Our target is the chemotaxis protein CheW from Candidatus Bathyarchaeota archaeon, possibly one domain of it: MTEEEYLQIVNFTMGDVNYGVPVDQVREVRDSQAVTPVPGAPPYVRGVTNLRGQIVTIIDLRKRLGLQPKKDDGEKVIIIEMGDYAVGVVVDAVTEVSTIPWKDIERHVDVATTLKDCVIGIGKTGDKLIIIMDIAKIILQNPQDLTIGAFDSISSQESEKAPAK
The binder is an 86-residue minibinder, and it began as this sequence: GISIDELLEELSEIEDDEEIAELFAEFLGPDFGEEIKKILKERAKEWIEIFRKEMKDQDPERWRNFFFQIAILLKLFILEILEKNQ

This is the structural model for those sequences.
């Protein structure tokens, strides 16, 4: 069974780093275009655009991940499926669609980061390493439940990091 | 908590942007105090207005996406506020 043995990914880059997203999460890839700003939104939100009569939020993936800014032209937008809805992420380039055996994906990537749940694994194909990501989780953490469990946890930790130091 | 589909069903019968914004604040931040809920309501109203200007037609399936995008933005806004106040 192909899905049990192999993962098909859309390959993209940000800087010199290779990333992948499962093909099943990708609706389409487009050239980056102007967006309508959303004042007051987080800085990684570029804005919204009207895609064939449907509003789609466009997120700067570099900024969402805390990566260094890079001057670039020719950026691409990957439209990510979220059930009946979609969100776009801006990346430096989209290169190819490829297939990686699960045996070639290291899934033990429990680095102590807030992104551990968003990384499916690190794939190795030839001499390349590919960080395979669940983009929907990068956007929402839990796309099925918008309820605020995580905010309660963040709030109870604020006193340990308070500026009273 | 209620699912996104349950929230969208409740929103489908509301015409008043003030009531819509209030429901968003209650859904996304049920345990927040009134000060934070007021900020969420104000942000939701502002973004609904922007979205209405950018959306020229309304069909039943697209209104669900309209409010889904508002919910995403509000959740991201809440996360940003909490991180800045640490």
């Amino acid at each position: 069974m192909t899905e049990e043995e192999y993962l098909q990914i859309v390959n993209f880059t940000m800087g010199d780093v290779n990333y992948g997203v499962p093909v099943d999460q990708v609706r389409e890839v487009r050239d980056s275009q102007a967006v309508t700003p959303v004042p007051g939104a987080p800085p990684y939100v570029r804005g919204v655009t009207n895609l064939r009569g449907q509003i789609v939020t466009i997120i700067d993936l570099r900024k969402r991940l805390g990566l260094q800014p890079k001057k670039d032209d020719g950026e691409k937008v990957i439209i990510i499926e979220m059930g009946d809805y979609a969100v776009g992420v801006v990346v430096d380039a989209v290169t190819e669609v490829s297939t990686i055996p699960w045996k070639d994906i290291e899934r033990h990537v429990d680095v102590a980061t807030t992104l551990k749940d968003c990384v499916i694994g690190i794939g190795k194909t030839g001499d390349k390493l590919i960080i395979i990501m669940d983009i929907a989780k990068i956007i929402l953490q839990n796309p099925q439940d918008l309820t605020i469990g995580a905010f309660d946890s963040i709030s109870s930790q604020e006193s340990e990091k308070a500026p009273a130091k | 908590g209620i699912s996104i589909d349950e929230l969208l069903e409740e929103l489908s019968e509301i015409e008043d942007d003030e009531e819509i914004a209030e429901l968003f604040a209650e859904f996304l931040g049920p345990d927040f105090g009134e000060e934070i809920k007021k900020i969420l309501k104000e942000r939701a109203k502002e973004w609904i207005e922007i979205f209405r200007k950018e959306m020229k037609d309304q069909d039943p399936e697209r209104w669900r996406n309209f409010f889904f995008q508002i919910a995403i933005l509000l959740k991201l806004f809440i996360l940003e506020i909490l991180e800045k106040n640490q």
Every structure and every verdict on binding in what follows was computed by a model; none was measured.

The first design carried Leu28→Met/Ile72→Ala. Leu28, on helix 2, packed against the target's Leu146, and Ile72, on helix 4, against its Leu140. The status of Leu28→Met/Ile72→Ala was predicted affinity retained, so the starting sequence stayed the running best. Met28 now shared a backbone-to-backbone hydrogen bond with the target's Ile148, and Ala72 rested on Tyr85. Binder Arg64 also gained a salt bridge to the target's Asp84, which may have offset the lost greasy contact.

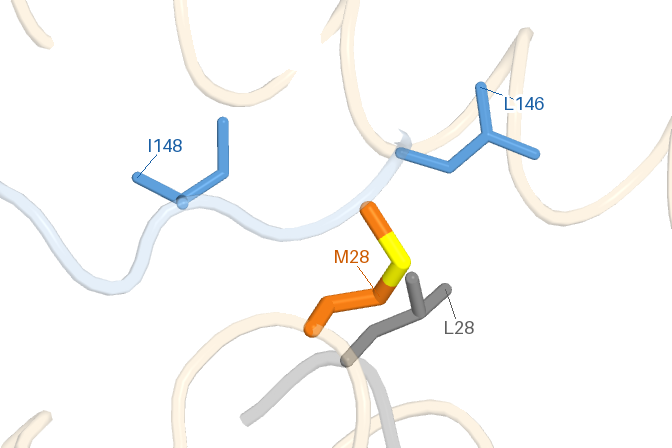
Leu28→Met, with the old side chain in gray, the new one in orange and the target's Leu146 and Ile148 in blue. Here and below, any dashes link polar atoms that lie close in one sampled model; a bond that most other predictions lack is treated as absent in the text.

Next came Phe51→Leu/Leu79→Met. Phe51, on helix 3, packed on the target's Val48 and Ile55; Leu79, on helix 4, had no steady partner. With Phe51→Leu/Leu79→Met in place, the binder was predicted to bind the target better, and it became the running best. Leu51 kept both of its neighbors, and Met79 reached the target's Gln141. That new contact may have helped, but the two changes came together and the whole pose moved, so neither can claim the credit.

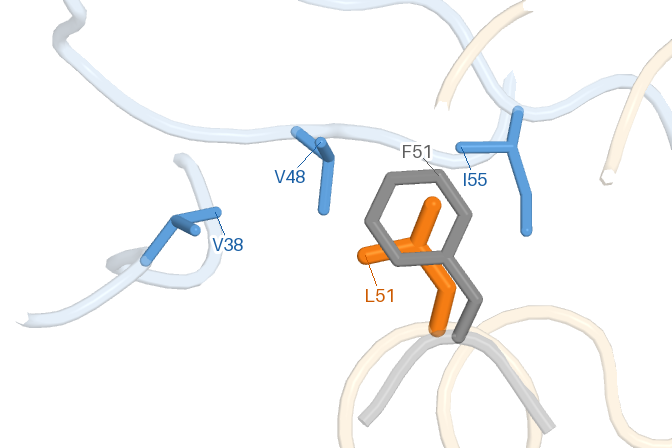
Phe51→Leu beside the target's Val38, Val48 and Ile55.

The next design had Ile4→Met/Leu51→Ile/Asn65→His. Ile4, on helix 1, touched nothing steadily. Leu51 sat on Val48 and Ile55. Asn65, on helix 4, packed on the target's Gln54 and Tyr85, and its side chain hydrogen-bonded to the backbone of Ile55. Put simply, Ile4→Met/Leu51→Ile/Asn65→His was predicted to make the binder stick far less tightly, and the running best stood. Ile51 kept Ile55 but not Val48, while His65 bonded to the backbone of Asp84 instead of Ile55. Losing that polar anchor is a likely part of the trouble.

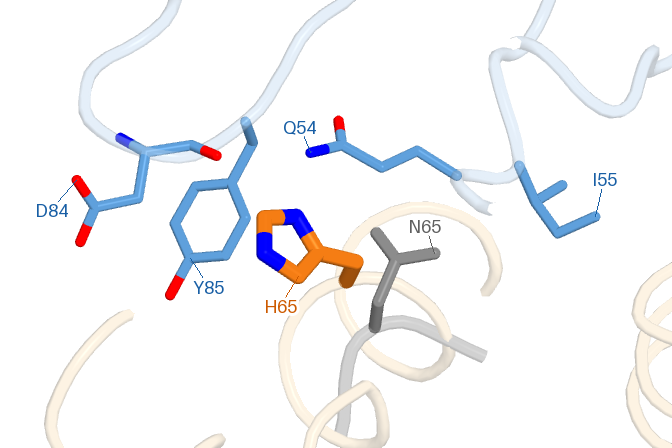
Asn65→His beside the target's Gln54, Ile55, Asp84 and Tyr85.

Then Ser3→Asn/Trp47→Leu/Met79→Leu. Ser3 had no steady contact. Trp47, on helix 3, packed on the target's Val38 and Ala41 and hydrogen-bonded to the backbone of Pro39; Met79 lay on Gln141. What Ser3→Asn/Trp47→Leu/Met79→Leu did, basically, was reduce predicted binding, so it was not carried forward. Asn3 found no partner, and Leu47 and Leu79 kept only slight contact with Val38 and Gln141. Leucine is smaller than tryptophan and has no side-chain group for a hydrogen bond, which probably hurt at position 47.

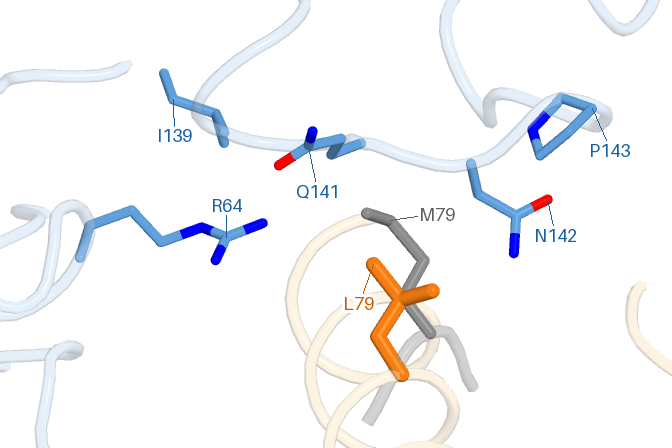
Met79→Leu beside the target's Arg64, Ile139, Gln141, Asn142 and Pro143.

The following design carried Ile4→Leu/Leu51→Phe/Asn65→Gln, starting from the same contacts at all three positions as before. The predicted affinity of the Ile4→Leu/Leu51→Phe/Asn65→Gln variant, set against the running best, came out far behind. Yet Leu4 now packed on the target's Phe151, and Phe51 still covered Val48 and Ile55. Gln65 kept Gln54 and Tyr85, but its hydrogen bond moved to the backbone of Asp84. As with His65, the bond to Ile55 was gone, perhaps because the longer side chain fits differently.

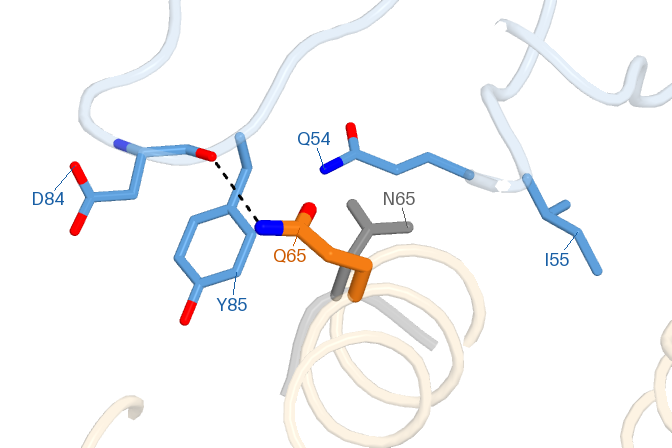
Asn65→Gln beside the target's Gln54, Ile55, Asp84 and Tyr85.

Still on that running best, we come to Asp5→Lys/Phe24→Leu/Met55→Ile. Asp5, on helix 1, lightly touched the target's Tyr85 and Phe151; Phe24, on helix 2, touched nothing steadily; Met55, in a loop, packed on the target's Ile55. According to the prediction, Asp5→Lys/Phe24→Leu/Met55→Ile made the binder better at holding the target, and it became the new running best. Oddly, none of the three new residues gained a firm contact. Elsewhere, Leu51 moved onto Val38, Phe66 onto Ile55 and Ile72 onto Val87. The contacts don't say which change was responsible.

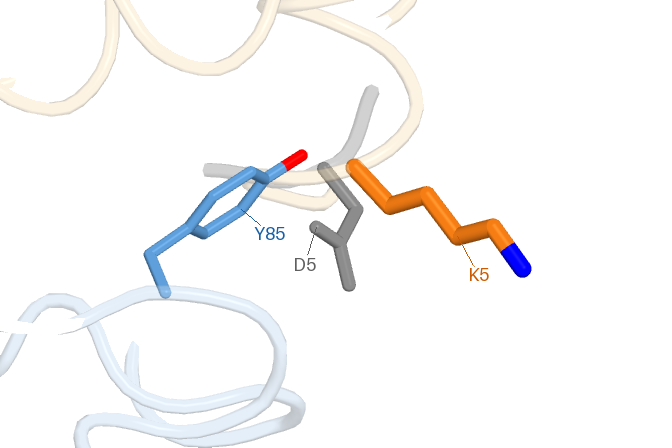
Asp5→Lys beside the target's Tyr85.

On this new base came Glu42→Lys/Phe66→Val. Glu42, on helix 3, had no steady contact, and Phe66, on helix 4, packed on the target's Ile55. The status of Glu42→Lys/Phe66→Val was affinity retained, by prediction, and the running best stayed. Lys42 touched nothing, and Val66 only grazed Ile55. Leu51 swapped Val38 for Ile55, which may have made up for the smaller side chain at 66.

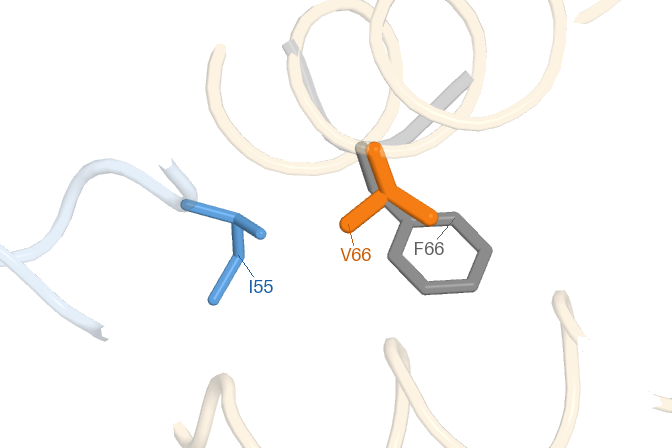
Phe66→Val beside the target's Ile55.

Next, Pro30→Val/Glu61→Gly/Ile72→Val. Pro30, in a loop, had no steady contact; Glu61, on helix 4, skimmed Gln54 and Tyr85; Ile72 packed on Thr57, Val87 and Leu146. With Pro30→Val/Glu61→Gly/Ile72→Val in place, the binder was predicted to bind about the same, so nothing was carried forward. Val30 had no partner, Gly61 still skimmed Gln54, and Val72 held on to Val87 alone. Leu73 picked up Val45, perhaps balancing the account.

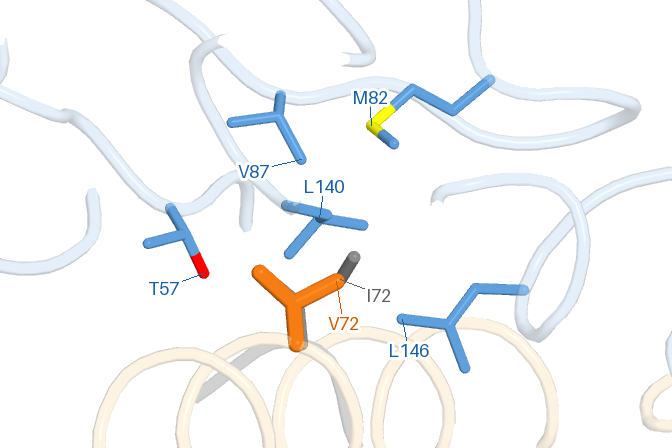
Ile72→Val beside the target's Thr57, Met82, Val87, Leu140 and Leu146.

Then Ile4→Glu/Phe27→Tyr/Arg43→Ala. In this running best, Ile4 packed on the target's Leu146 and Phe151. Phe27, on helix 2, had no steady contact, and Arg43, on helix 3, lightly met Pro39 and Gly40. Put simply, Ile4→Glu/Phe27→Tyr/Arg43→Ala was predicted to make the binder stick much less tightly, and it was dropped. None of the three new residues held a steady contact, and binder Leu8 and Asn65 both came off Tyr85. A charged glutamate probably suits the greasy Leu146 and Phe151 poorly.

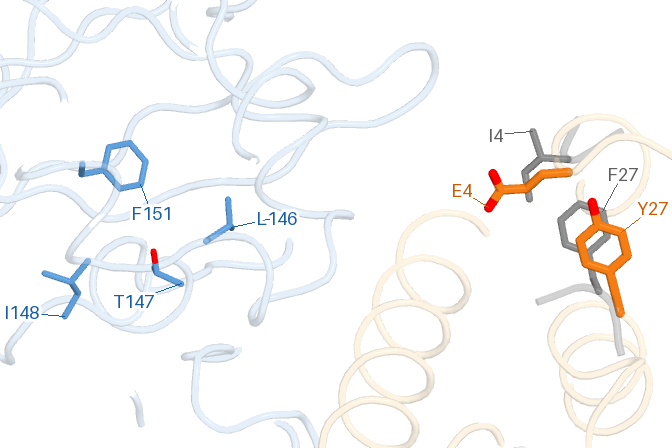
Ile4→Glu and Phe27→Tyr beside the target's Leu146, Thr147, Ile148 and Phe151.

Position 4 came up again in Ile4→Val/Phe68→Tyr/Glu83→Ala. Ile4 was as just described; Phe68, on helix 4, packed on the target's Met82 and Tyr85; Glu83, near the end of that helix, skimmed Arg64 and Gln141. What Ile4→Val/Phe68→Tyr/Glu83→Ala did, basically, was reduce predicted binding by a wide margin, and the running best held. Val4 touched nothing, and Ala83 packed on Pro143. Tyr68 gained a hydrogen bond to Asp84 but left Met82. Its added polar group may have drawn it off that greasy neighbor.

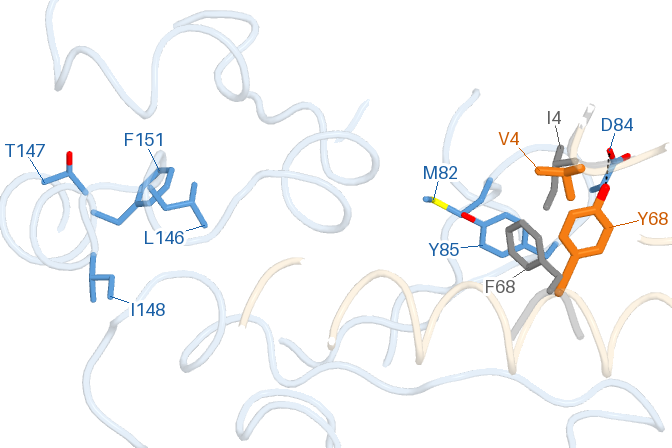
Phe68→Tyr and Ile4→Val beside the target's Met82, Asp84, Tyr85, Leu146, Thr147, Ile148 and Phe151.

Now three positions on helix 4: Leu73→Asp/Lys75→Ala/Met79→Lys. Leu73 packed on the target's Val38 and Thr57, Lys75 on Leu140, and Met79 on Leu140 and Gln141. The predicted affinity of the Leu73→Asp/Lys75→Ala/Met79→Lys variant, set against the running best, came out far behind. The model could not settle on a reliable way to dock it, so there are no new contacts to describe. Putting charges where two greasy side chains had been is the likeliest reason.

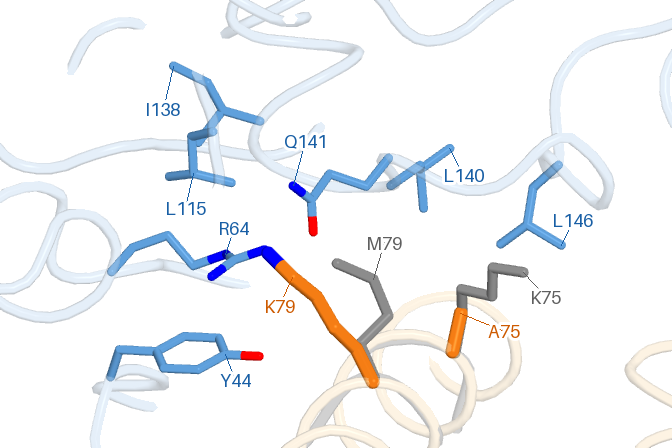
Met79→Lys and Lys75→Ala, with the variant laid onto the earlier design's pose, beside the target's Tyr44, Arg64, Leu115, Ile138, Leu140, Gln141 and Leu146.

The next design was Glu54→Gln/Phe66→Trp/Leu73→Met. Glu54, on helix 3, hydrogen-bonded to the target's Thr36 and packed on Ile55; Phe66 also lay on Ile55, and Leu73 on Val38 and Thr57. According to the prediction, Glu54→Gln/Phe66→Trp/Leu73→Met made the binder much worse at holding the target, so it went no further. Gln54 still packed on Thr36 but without the hydrogen bond, Trp66 stayed on Ile55, and Met73 kept only Val38. The loss of the charged Glu54 may matter, though the three changes can't be separated.

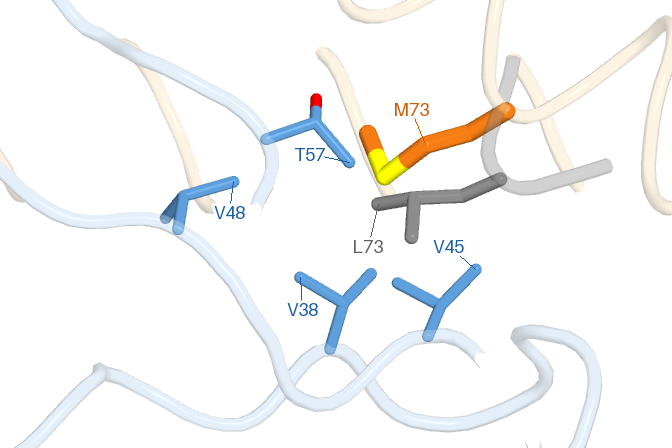
Leu73→Met beside the target's Val38, Val45, Val48 and Thr57.

After that, Glu46→Asn/Ala71→Lys. Glu46, on helix 3, grazed the target's Pro39, and Ala71, on helix 4, grazed Leu146. The status of Glu46→Asn/Ala71→Lys was affinity diminished, by prediction, and the running best stayed put. Neither Asn46 nor Lys71 held a steady contact, and Met79 came off Leu140. A long, charged lysine may be hard to place near Leu146.

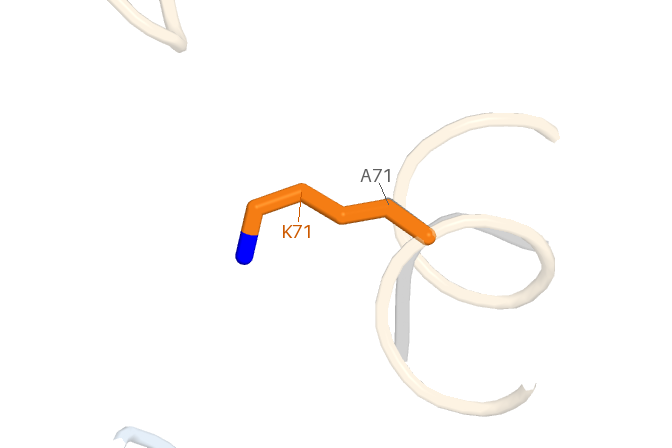
Ala71→Lys, with the old binder laid onto the new pose; no target residue is close enough to be drawn.

Next up, Leu28→Val/Arg62→Ser/Glu80→Asp. Leu28 skimmed the target's Leu146; Arg62, at the start of helix 4, packed on Gly53; Glu80, near its end, packed on Pro42. With Leu28→Val/Arg62→Ser/Glu80→Asp in place, the binder was predicted to bind the target better, and it took over as the running best. Val28 touched nothing steadily, and Asp80 stayed on Pro42. Ser62 hydrogen-bonded to Gln54, as did Asn65, so a better polar match there may have helped.

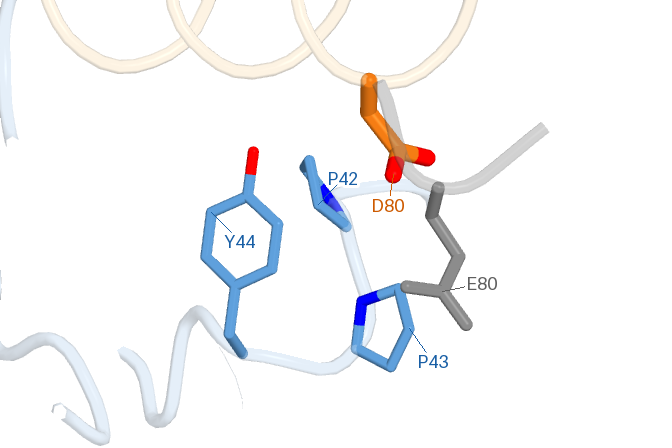
Glu80→Asp beside the target's Pro42, Pro43 and Tyr44.

From there, Ile36→Leu/Ile55→Tyr/Phe68→Trp. Ile36, on helix 3, had no steady contact; binder Ile55 skimmed the target's own Ile55; Phe68 packed on Met82 and Tyr85. Put simply, Ile36→Leu/Ile55→Tyr/Phe68→Trp was predicted to make the binder stick far less tightly, and it was set aside. Leu36 found nothing, while Tyr55 packed on Asn50 and Ile55. Trp68 met Asp84, Tyr85 and Leu146 but lost Met82, and Leu8 came off Tyr85. The bulkier tryptophan may have pushed the helices out of register.

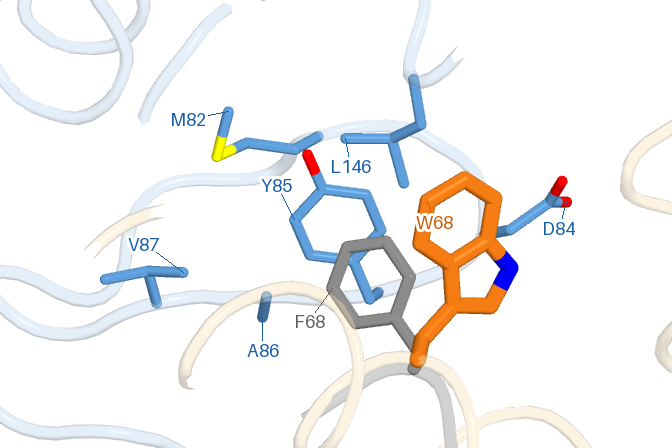
Phe68→Trp beside the target's Met82, Asp84, Tyr85, Ala86, Val87 and Leu146.

Then Lys56→Gly/Ile72→Leu/Glu83→Ala. Lys56, in a loop, packed on the target's Asn50, Ile72 on Val87 and Leu140, and Glu83 formed a salt bridge with Arg64. What Lys56→Gly/Ile72→Leu/Glu83→Ala did, basically, was leave predicted binding as it was, so the running best remained. Gly56 only skimmed Asn50 and Gly53, Leu72 kept both neighbors, and Ala83 had no steady contact. The salt bridge seems to have added little, perhaps because it sits at the edge.

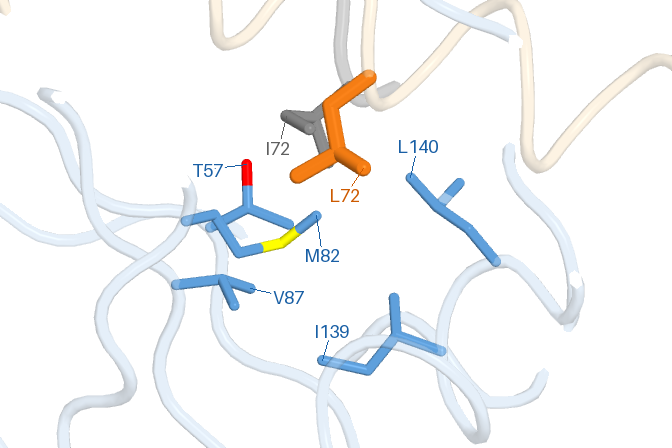
Ile72→Leu beside the target's Thr57, Met82, Val87, Ile139 and Leu140.

Then Ser12→Val/Glu61→Asp. Ser12, on helix 1, had no steady contact, and Glu61 skimmed Gln54. The predicted affinity of the Ser12→Val/Glu61→Asp variant, set against the running best, came out even, and nothing was carried forward. Val12 still touched nothing and Asp61 still skimmed Gln54, which fits the lack of change.

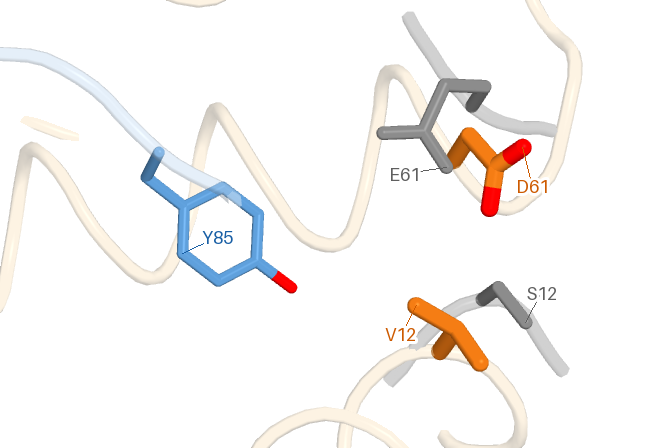
Glu61→Asp and Ser12→Val beside the target's Tyr85.

That was the last design, so the overall best is the one that brought in Leu28→Val/Arg62→Ser/Glu80→Asp, on top of Phe51→Leu/Leu79→Met and Asp5→Lys/Phe24→Leu/Met55→Ile. It is predicted to bind far better than the start: GISIKELLEELSEIEDDEEIAELLAEFVGPDFGEEIKKILKERAKEWIEILRKEIKDQDPESWRNFFFQIAILLKLFIMDILEKNQ

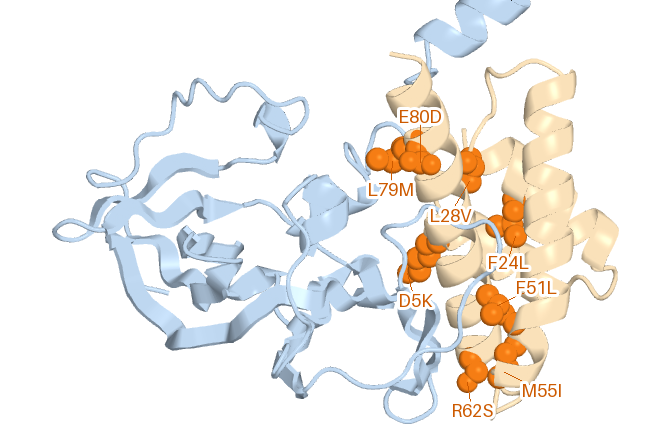
The whole final complex, with the target in pale blue, the binder in pale orange and the side chains that differ from the start as orange spheres.

So what does this target want from a binder? The predictions favor two helices doing most of the work. On helix 3, they favor a large aromatic with a hydrogen-bonding group at 47, for Val38, Ala41 and the backbone of Pro39, and leucine at 51. Isoleucine and phenylalanine at 51 both appeared in much weaker designs, but always alongside changes at 65. Glu54 is worth keeping for Thr36, though its one replacement was also tested in company.

On helix 4, they favor asparagine at 65, since both histidine and glutamine lost the bond to the backbone of Ile55. They favor phenylalanine at 68, since tyrosine and tryptophan both lost Met82. Positions 73 and 79 call for greasy side chains, with leucine and methionine the best seen. Gln69 bonds to Thr57 and to the backbone of Ile55, Thr57 and Ala86; it was never varied, so its worth is untested.

Some places are forgiving. Position 72 took alanine, valine or leucine with little predicted effect, and 66 accepted valine. Position 4 is unsettled: its replacements all sat in much weaker designs, yet the final binder makes no steady contact there.

What to avoid, on these predictions, is charge in the greasy stretch of helix 4, and any swap that trades away the contacts to Met82 or the backbone of Ile55, even when it brings new contacts elsewhere.